Scientist: The target is a NIPSNAP protein, with this sequence: MGRVVSVHEYELRPGVEPADFERALGDAERRGLFDLPGLSEHHFLRGLKGARRGGYAAVWIFESREAWEKLWGPPGAPLPPSHYPPKWQVWENEILAPMLSQDPDTIRFTSYEEVRH

The starting minibinder is: MTEEEEAEEQLEVFVEIYEKTLRSFRETLRRYREAKASGASREEVERLRDDLEHSARQLERQARFIADAARRLREARERAAQ

A model of the two together, with the target as the first chain:
Amino acid sequence: MGRVVSVHEYELRPGVEPADFERALGDAERRGLFDLPGLSEHHFLRGLKGARRGGYAAVWIFESREAWEKLWGPPGAPLPPSHYPPKWQVWENEILAPMLSQDPDTIRFTSYEEVRH
Amino acid sequence: MTEEEEAEEQLEVFVEIYEKTLRSFRETLRRYREAKASGASREEVERLRDDLEHSARQLERQARFIADAARRLREARERAAQ
């Protein structure tokens, strides 16, 4: 099975400076919050051009569909957010929630499965 | 890790997050009250009120997660006792 790539798009609260948000990202990395089984890569991004210019996003790359489903549930039957790993709970509820205009449940995201050809 | 240990860890994590959010809410409430008492601009008061509303929504969500984790822990202990 191919890898799964999830893209999360963030909206900062009014008054949250880009530098403060980026510092929080670094803090999350140092705390090891993204050391999850099957999560092989992540990338924090700032929009350079287009509809998301100046906006923040994260790309989460999982080693397989199976690894991804073990963390979040299958696409048709997702786990309740309260069941997500403790490190992810800290990330969404301690780090992100104070800085984003979105609630964790409303962060815009799309998960893609790698296309084999 | 056992089902009981996993549920207990989840509960502890949510309680800690809730306490941190609650402290932030209380500080925002203090600033809101001070801003109103000092005659701060409408824009500043409205921003602080929006911050209070935001924090309140987060506390509500986190309280639901605490309740769910506590229920899961109770159920896990019941299963372990059988």

All structures here are predictions, and every effect on binding is computed from them rather than measured.

What happens with tyrosine in place of Arg57 and glutamine in place of Arg72, both on the binder's second helix?

Colleague: That design ranks worse than the start, which remains the parent sequence. Tyr57 lies against the target's Asp103 and hydrogen-bonds to it, but lacks the charge for arginine's salt bridge. Arg72 hydrogen-bonds to the backbone of target Ser82 and rests on His83, whereas Gln72 only grazes that histidine. Either loss could be responsible.

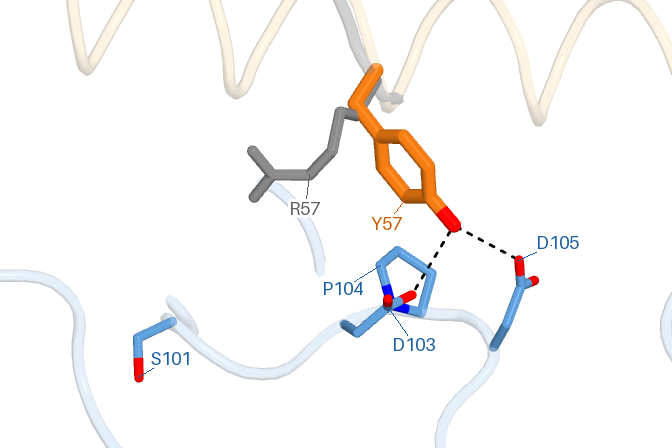
Tyrosine in place of Arg57 near target Asp103, with the old side chain gray, the new one orange and target residues blue. Each close-up shows one of several predicted models, with close polar atoms joined by dashes; a bond that most other predictions lack is treated as absent in the text.

Scientist: How about alanine in place of Glu9, leucine in place of Asp51 and alanine in place of Arg57?

Colleague: It ranks far worse, and no reliable complex is predicted. In the parent sequence, Glu9 touches target Pro86, while Asp51 and Arg57 form salt bridges with target Arg13 and Asp103. Nonpolar replacements cannot pair with those charges, which may explain the result.

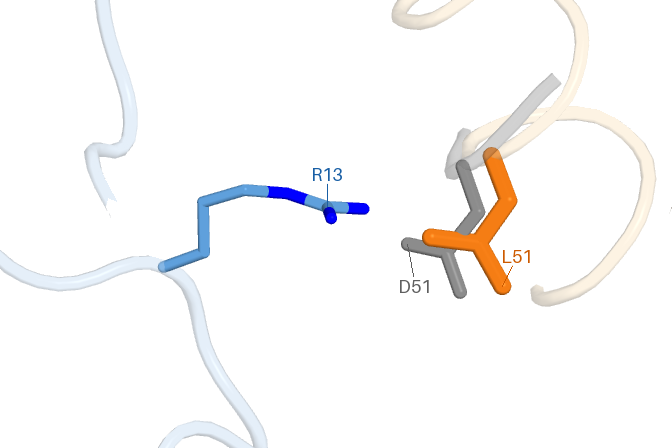
Leucine in place of Asp51, beside target Arg13.

Scientist: And tyrosine in place of Ile17, with histidine in place of Arg72?

Colleague: The modelled interaction gets much weaker, leaving the binder's placement uncertain. Ile17, on the first helix, nestles against target Gln89, Val90 and Asn93, where a large ring may not fit. Histidine might also miss arginine's bond to target Ser82.

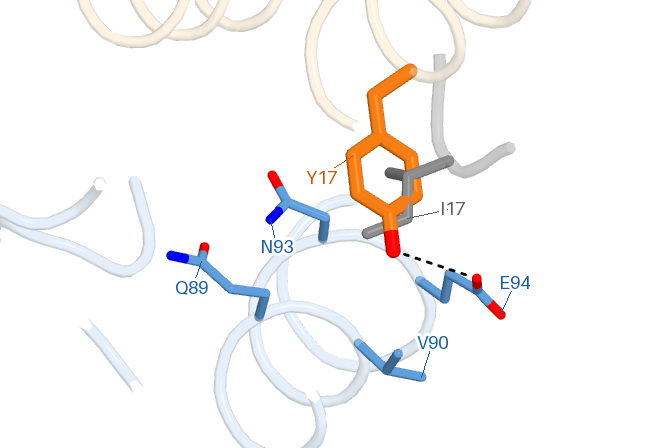
Tyrosine in place of Ile17, with target Gln89, Val90, Asn93 and Glu94.

Scientist: What comes of aspartate in place of Glu9 and asparagine in place of Phe65?

Colleague: This one comes out behind in the prediction. The shorter Asp9 loses contact with target Pro86. Phe65 covers target Pro81 and Ser82, but the small, polar Asn65 merely brushes target Asn93. Binder Gln62 gains a hydrogen bond to that asparagine, apparently too little compensation, as Arg61 and Asp68 also lose their bonds to target Asp105 and Ser82.

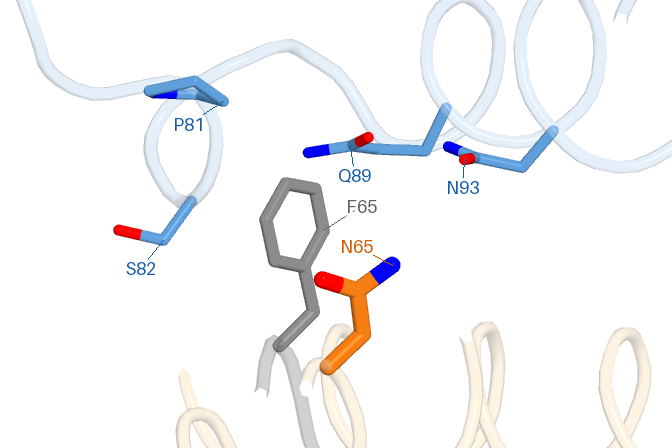
Asparagine in place of Phe65, near target Pro81, Ser82 and Asn93.

Scientist: Suppose the second helix has lysine in place of His54, glutamate in place of Arg57 and glutamine in place of Arg61.

Colleague: Then the design ranks much lower, with no dependable binding arrangement. His54 normally hydrogen-bonds to target Arg13 and the Ala97 backbone, and the arginines pair with target Asp103 and Asp105. The changes remove positive charges facing that acidic loop and add a negative one, probably causing repulsion.

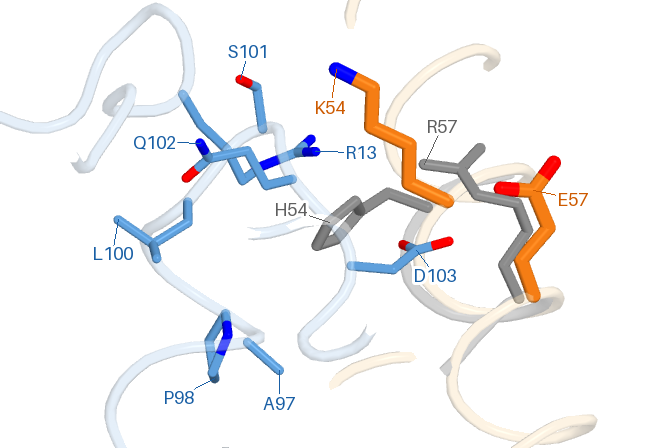
Lysine in place of His54 and glutamate in place of Arg57, overlaid on the parent's pose near target Arg13, Ala97 and Asp103.

Scientist: What about threonine in place of Phe65 and histidine in place of Asp68?

Colleague: The modelled interface deteriorates sharply. Both new residues touch target Ser82, but Asp68's hydrogen bond to it disappears, as does Phe65's contact with target Pro81. Threonine, like asparagine, may offer too little nonpolar surface to cover the proline ring.

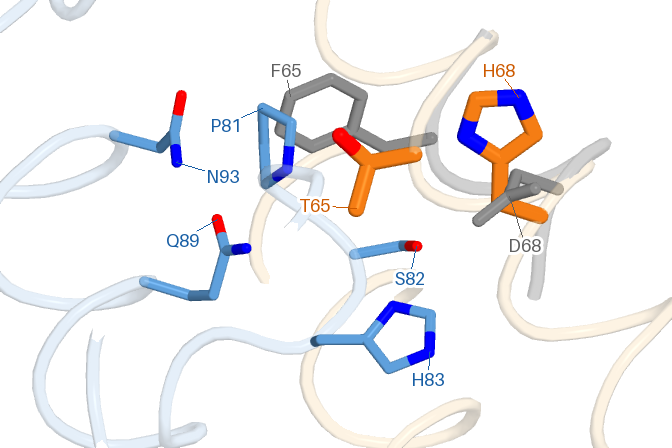
Threonine in place of Phe65 and histidine in place of Asp68, by target Pro81, Ser82 and His83.

Scientist: How does asparagine in place of Ile17 fare with methionine in place of Gln58?

Colleague: It ranks far lower, and the new contacts cannot be trusted. Asparagine brings a polar amide to the spot where isoleucine meets target Val90. Gln58 lies against target Ala97 and hydrogen-bonds to Asp103, a bond methionine's side chain cannot donate. Both changes plausibly cost something.

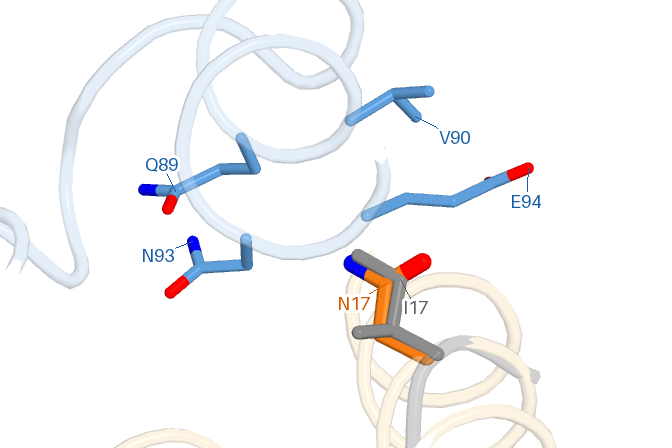
Asparagine in place of Ile17, overlaid on the parent's pose beside target Gln89, Val90 and Asn93.

Scientist: Take alanine in place of Glu9 together with glutamate in place of Arg57.

Colleague: That pair comes out far behind in the prediction, without a settled position on the target. Alanine has less reach toward target Pro86, and Glu57 would face the like charge of target Asp103, the arginine's former partner. Charge reversal is again a reasonable suspect.

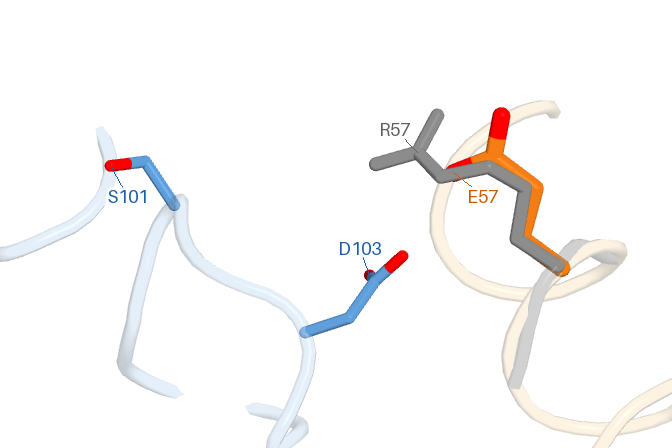
Glutamate in place of Arg57, overlaid on the parent's pose near target Ser101 and Asp103.

Scientist: What follows from arginine in place of Glu9, glutamate in place of Arg64 and arginine in place of Asp68?

Colleague: The modelled interaction gets far weaker, and no clear docking emerges. Glu9 and Asp68 ordinarily meet target Pro86 and Ser82, while Arg64 has no consistent partner on the target. Reversing all these charges could disturb the contacts or the binder's own helices.

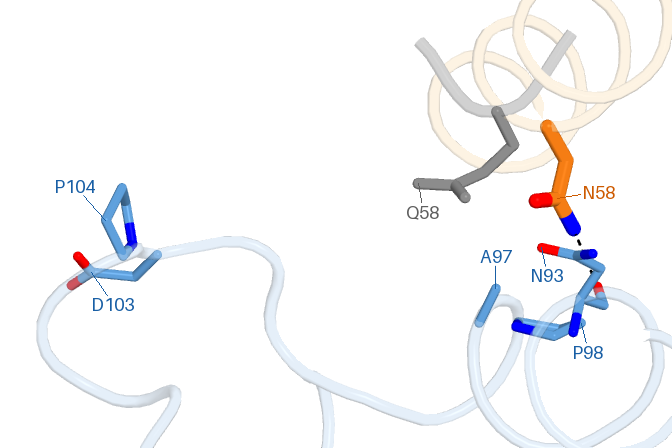
Asparagine in place of Gln58, near target Ala97 and Asp103.

Scientist: And tyrosine in place of Lys20, with asparagine in place of Gln58?

Colleague: The design ranks much worse, and its bound geometry is unresolved. Tyrosine cannot reproduce Lys20's salt bridge with target Glu94. Asparagine keeps Gln58's amide but is a carbon shorter, so it may fall short of target Ala97 and Asp103.

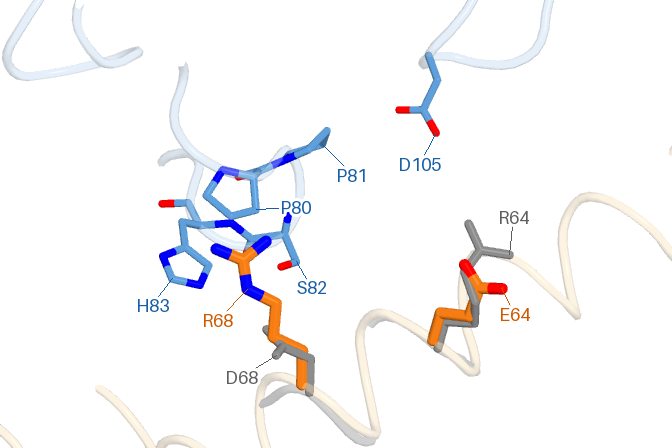
Arginine in place of Asp68 and glutamate in place of Arg64, overlaid on the parent's pose near target Ser82 and Asp105.

Scientist: What about aspartate in place of Glu9 and glutamine in place of His54?

Colleague: It ranks far lower, with no credible complex to inspect. Glutamine can hydrogen-bond, but perhaps cannot imitate the ring that lies on target Arg13 while bonding to the Ala97 backbone. Shortening Glu9 may also give up contact with target Pro86.

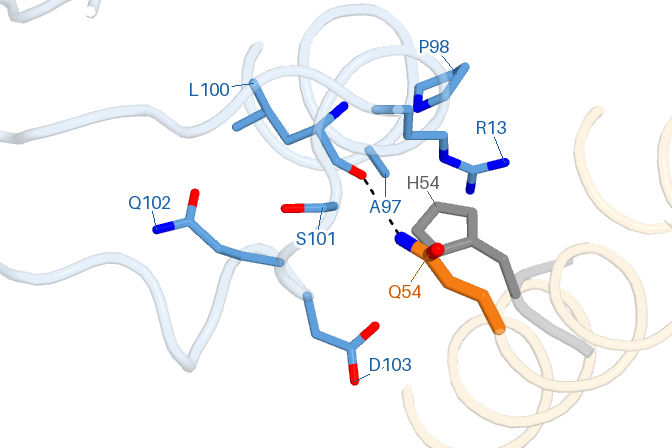
Glutamine in place of His54, among target Arg13, Ala97, Pro98 and Leu100.

Scientist: How about valine in place of Gln10, leucine in place of Phe14 and histidine in place of Arg72?

Colleague: This design ranks better and becomes the parent sequence. Val10 gives up a hydrogen bond to the target's Tyr84 backbone, but keeps contact with Pro86 and adds Gln89. Leu14 stays on target Gln89 and His72 on target His83, both letting go of Ser82. Binder Ile17 now also reaches target Glu94. Compact nonpolar side chains may seat the first helix better, though no single change can take the credit.

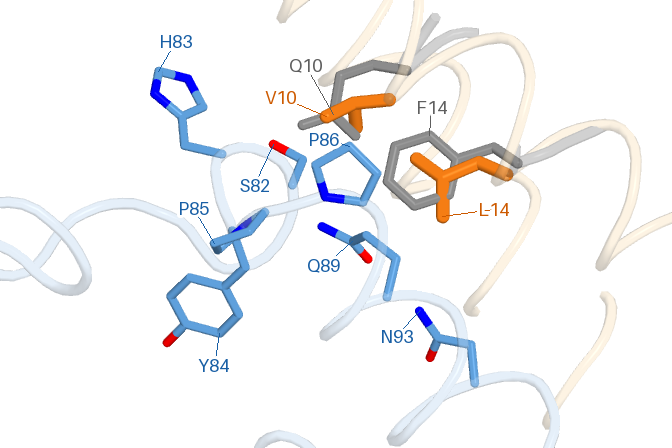
Valine in place of Gln10 and leucine in place of Phe14, near target Tyr84, Pro86 and Gln89.

Scientist: On that background, what do arginine in place of Ser24 and tyrosine in place of Phe25 do?

Colleague: The modelled interface improves, and both changes carry forward. Neither original residue on this part of the first helix steadily touches the target. The longer Arg24 reaches target Pro98, plausibly extending the interface, even though binder Lys20 now sits near the like charge of target Arg31. Tyr25 makes no lasting contact, so any contribution from it is unexplained.

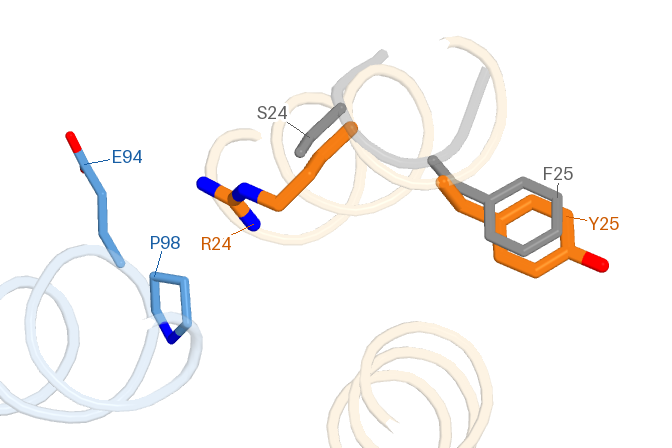
Arginine in place of Ser24 and tyrosine in place of Phe25, with target Glu94 and Pro98.

Scientist: And isoleucine in place of Ser55, with leucine in place of Phe65?

Colleague: The pair comes out ahead in the prediction and joins the parent sequence. Phe65 by now touches target Pro81 and Asn93, while Leu65 covers Pro81 and Ser82. Binder His54 gains contact with target Pro98 and a hydrogen bond to the Leu100 backbone, and binder Gln58 moves its hydrogen bond from target Asp103 to the Ala97 backbone. Position 55 has no steady target contact before or after, so isoleucine would have to act indirectly, perhaps through how the second helix sits.

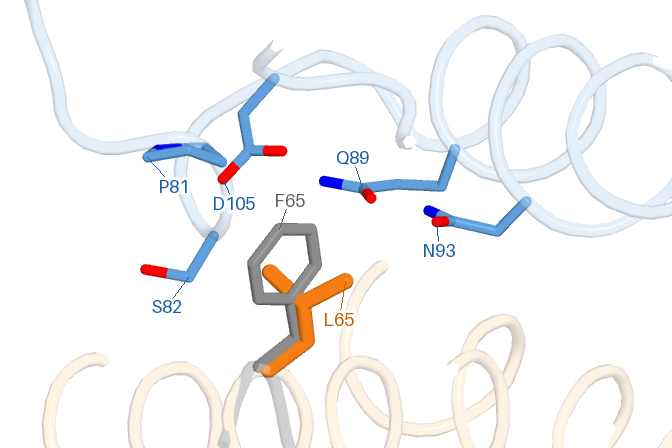
Leucine in place of Phe65, beside target Pro81, Ser82 and Asn93.

Scientist: What happens with proline in place of Leu65 and arginine in place of His72?

Colleague: The modelled interaction gets much weaker. Arg72 recovers its bond to the target's Ser82 backbone, but Pro65 loses target Pro81, and binder Arg61 loses its hydrogen bond to target Asn93. Proline lacks the backbone amide hydrogen a helix relies on, so it probably distorts the second helix.

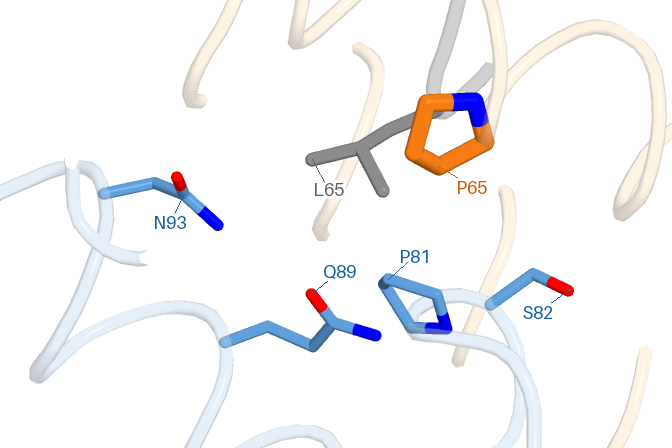
Proline in place of Leu65, near target Pro81 and Ser82.

Scientist: Consider phenylalanine in place of His54 and histidine in place of Gln62.

Colleague: That ranks lower than the parent sequence. Phe54 still rests on target Arg13 and Pro98, but cannot make histidine's hydrogen bonds to Arg13 and the backbone of Ala97 and Leu100. His62 similarly touches target Asn93 without Gln62's bond to its backbone. Filling the space seems insufficient here without the polar bonds.

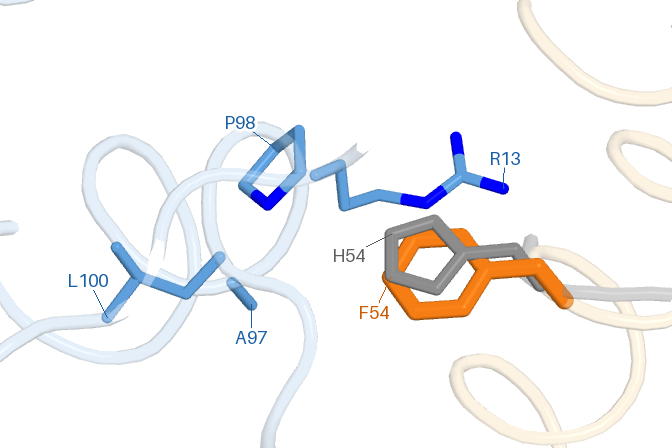
Phenylalanine in place of His54, with target Arg13, Ala97, Pro98 and Leu100.

Scientist: What about tyrosine in place of Leu14 and valine in place of Gln62?

Colleague: The modelled interface deteriorates greatly. Tyr14 keeps contact with target Gln89 and adds a hydrogen bond to the Ser82 backbone, yet binder Val10 and Ile17 both come off Gln89, suggesting that the larger ring displaces its neighbours. Val62 touches target Asn93, but its side chain cannot hydrogen-bond as glutamine's does.

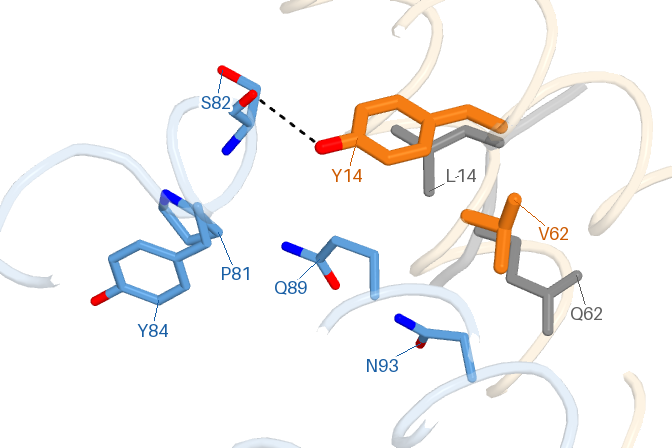
Tyrosine in place of Leu14 and valine in place of Gln62, near target Ser82, Gln89 and Asn93.

Scientist: And proline in place of Val10, phenylalanine in place of Leu14 and glutamine in place of Ile17?

Colleague: That design ranks far worse. Pro10 loses valine's contacts with target Pro86 and Gln89, only skims Ser82, and may bend the first helix. Phe14 touches target Ser82 as well as Gln89. Gln17 hydrogen-bonds to target Asn93 and the Gln89 backbone but leaves Val90. The added bonds apparently do not make up for lost packing or a disturbed helix.

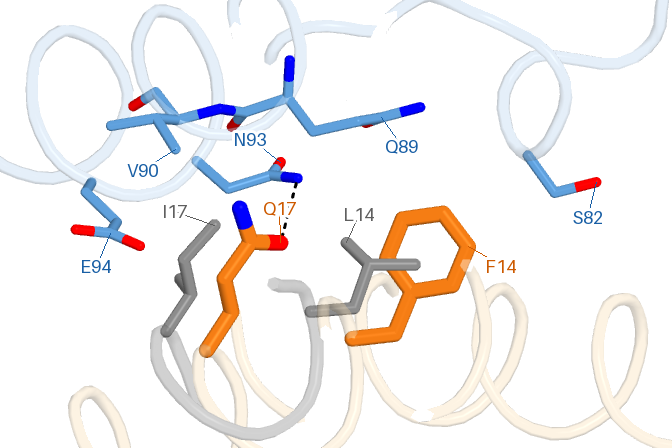
Glutamine in place of Ile17 and phenylalanine in place of Leu14, by target Ser82, Gln89, Val90 and Asn93.

Scientist: Which design is best overall?

Colleague: The one carrying Val10, Leu14, Arg24, Tyr25, Ile55, Leu65 and His72. It ranks far better than the start, and its interface is predicted with confidence.

Its sequence is: MTEEEEAEEVLEVLVEIYEKTLRRYRETLRRYREAKASGASREEVERLRDDLEHIARQLERQARLIADAARHLREARERAAQ

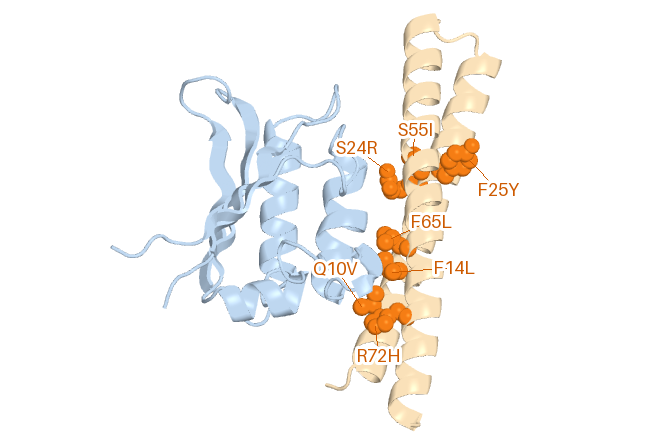
The whole final complex, with the target pale blue, the binder pale orange and side chains that differ from the start as orange spheres.

Scientist: So what does this target want from a binder?

Colleague: Every design combines changes, so preferences at single positions are inferences. On the first helix, the predictions favor aliphatic side chains at 10, 14 and 17 against the target's Pro86, Gln89 and Val90. They also favor a positive charge at 20 for target Glu94 and a long side chain at 24 that reaches target Pro98.

On the second helix, they favor polar partners: Asp51 for target Arg13, His54 for that arginine and the nearby backbone, Gln58 for target Ala97, and Arg61 and Gln62 for target Asn93. Farther along, leucine at 65 suits target Pro81, and histidine at 72 suits target His83. Arg57 has no steady contact in the final complex, though every design replacing it falls behind.

The predictions argue against proline within the helices, negative charge facing target Asp103, small polar residues at 65, tyrosine at 14, and polar or bulky replacements for Ile17. They favor keeping the nonpolar packing intact while preserving the hydrogen bonds around binder His54 and Gln62.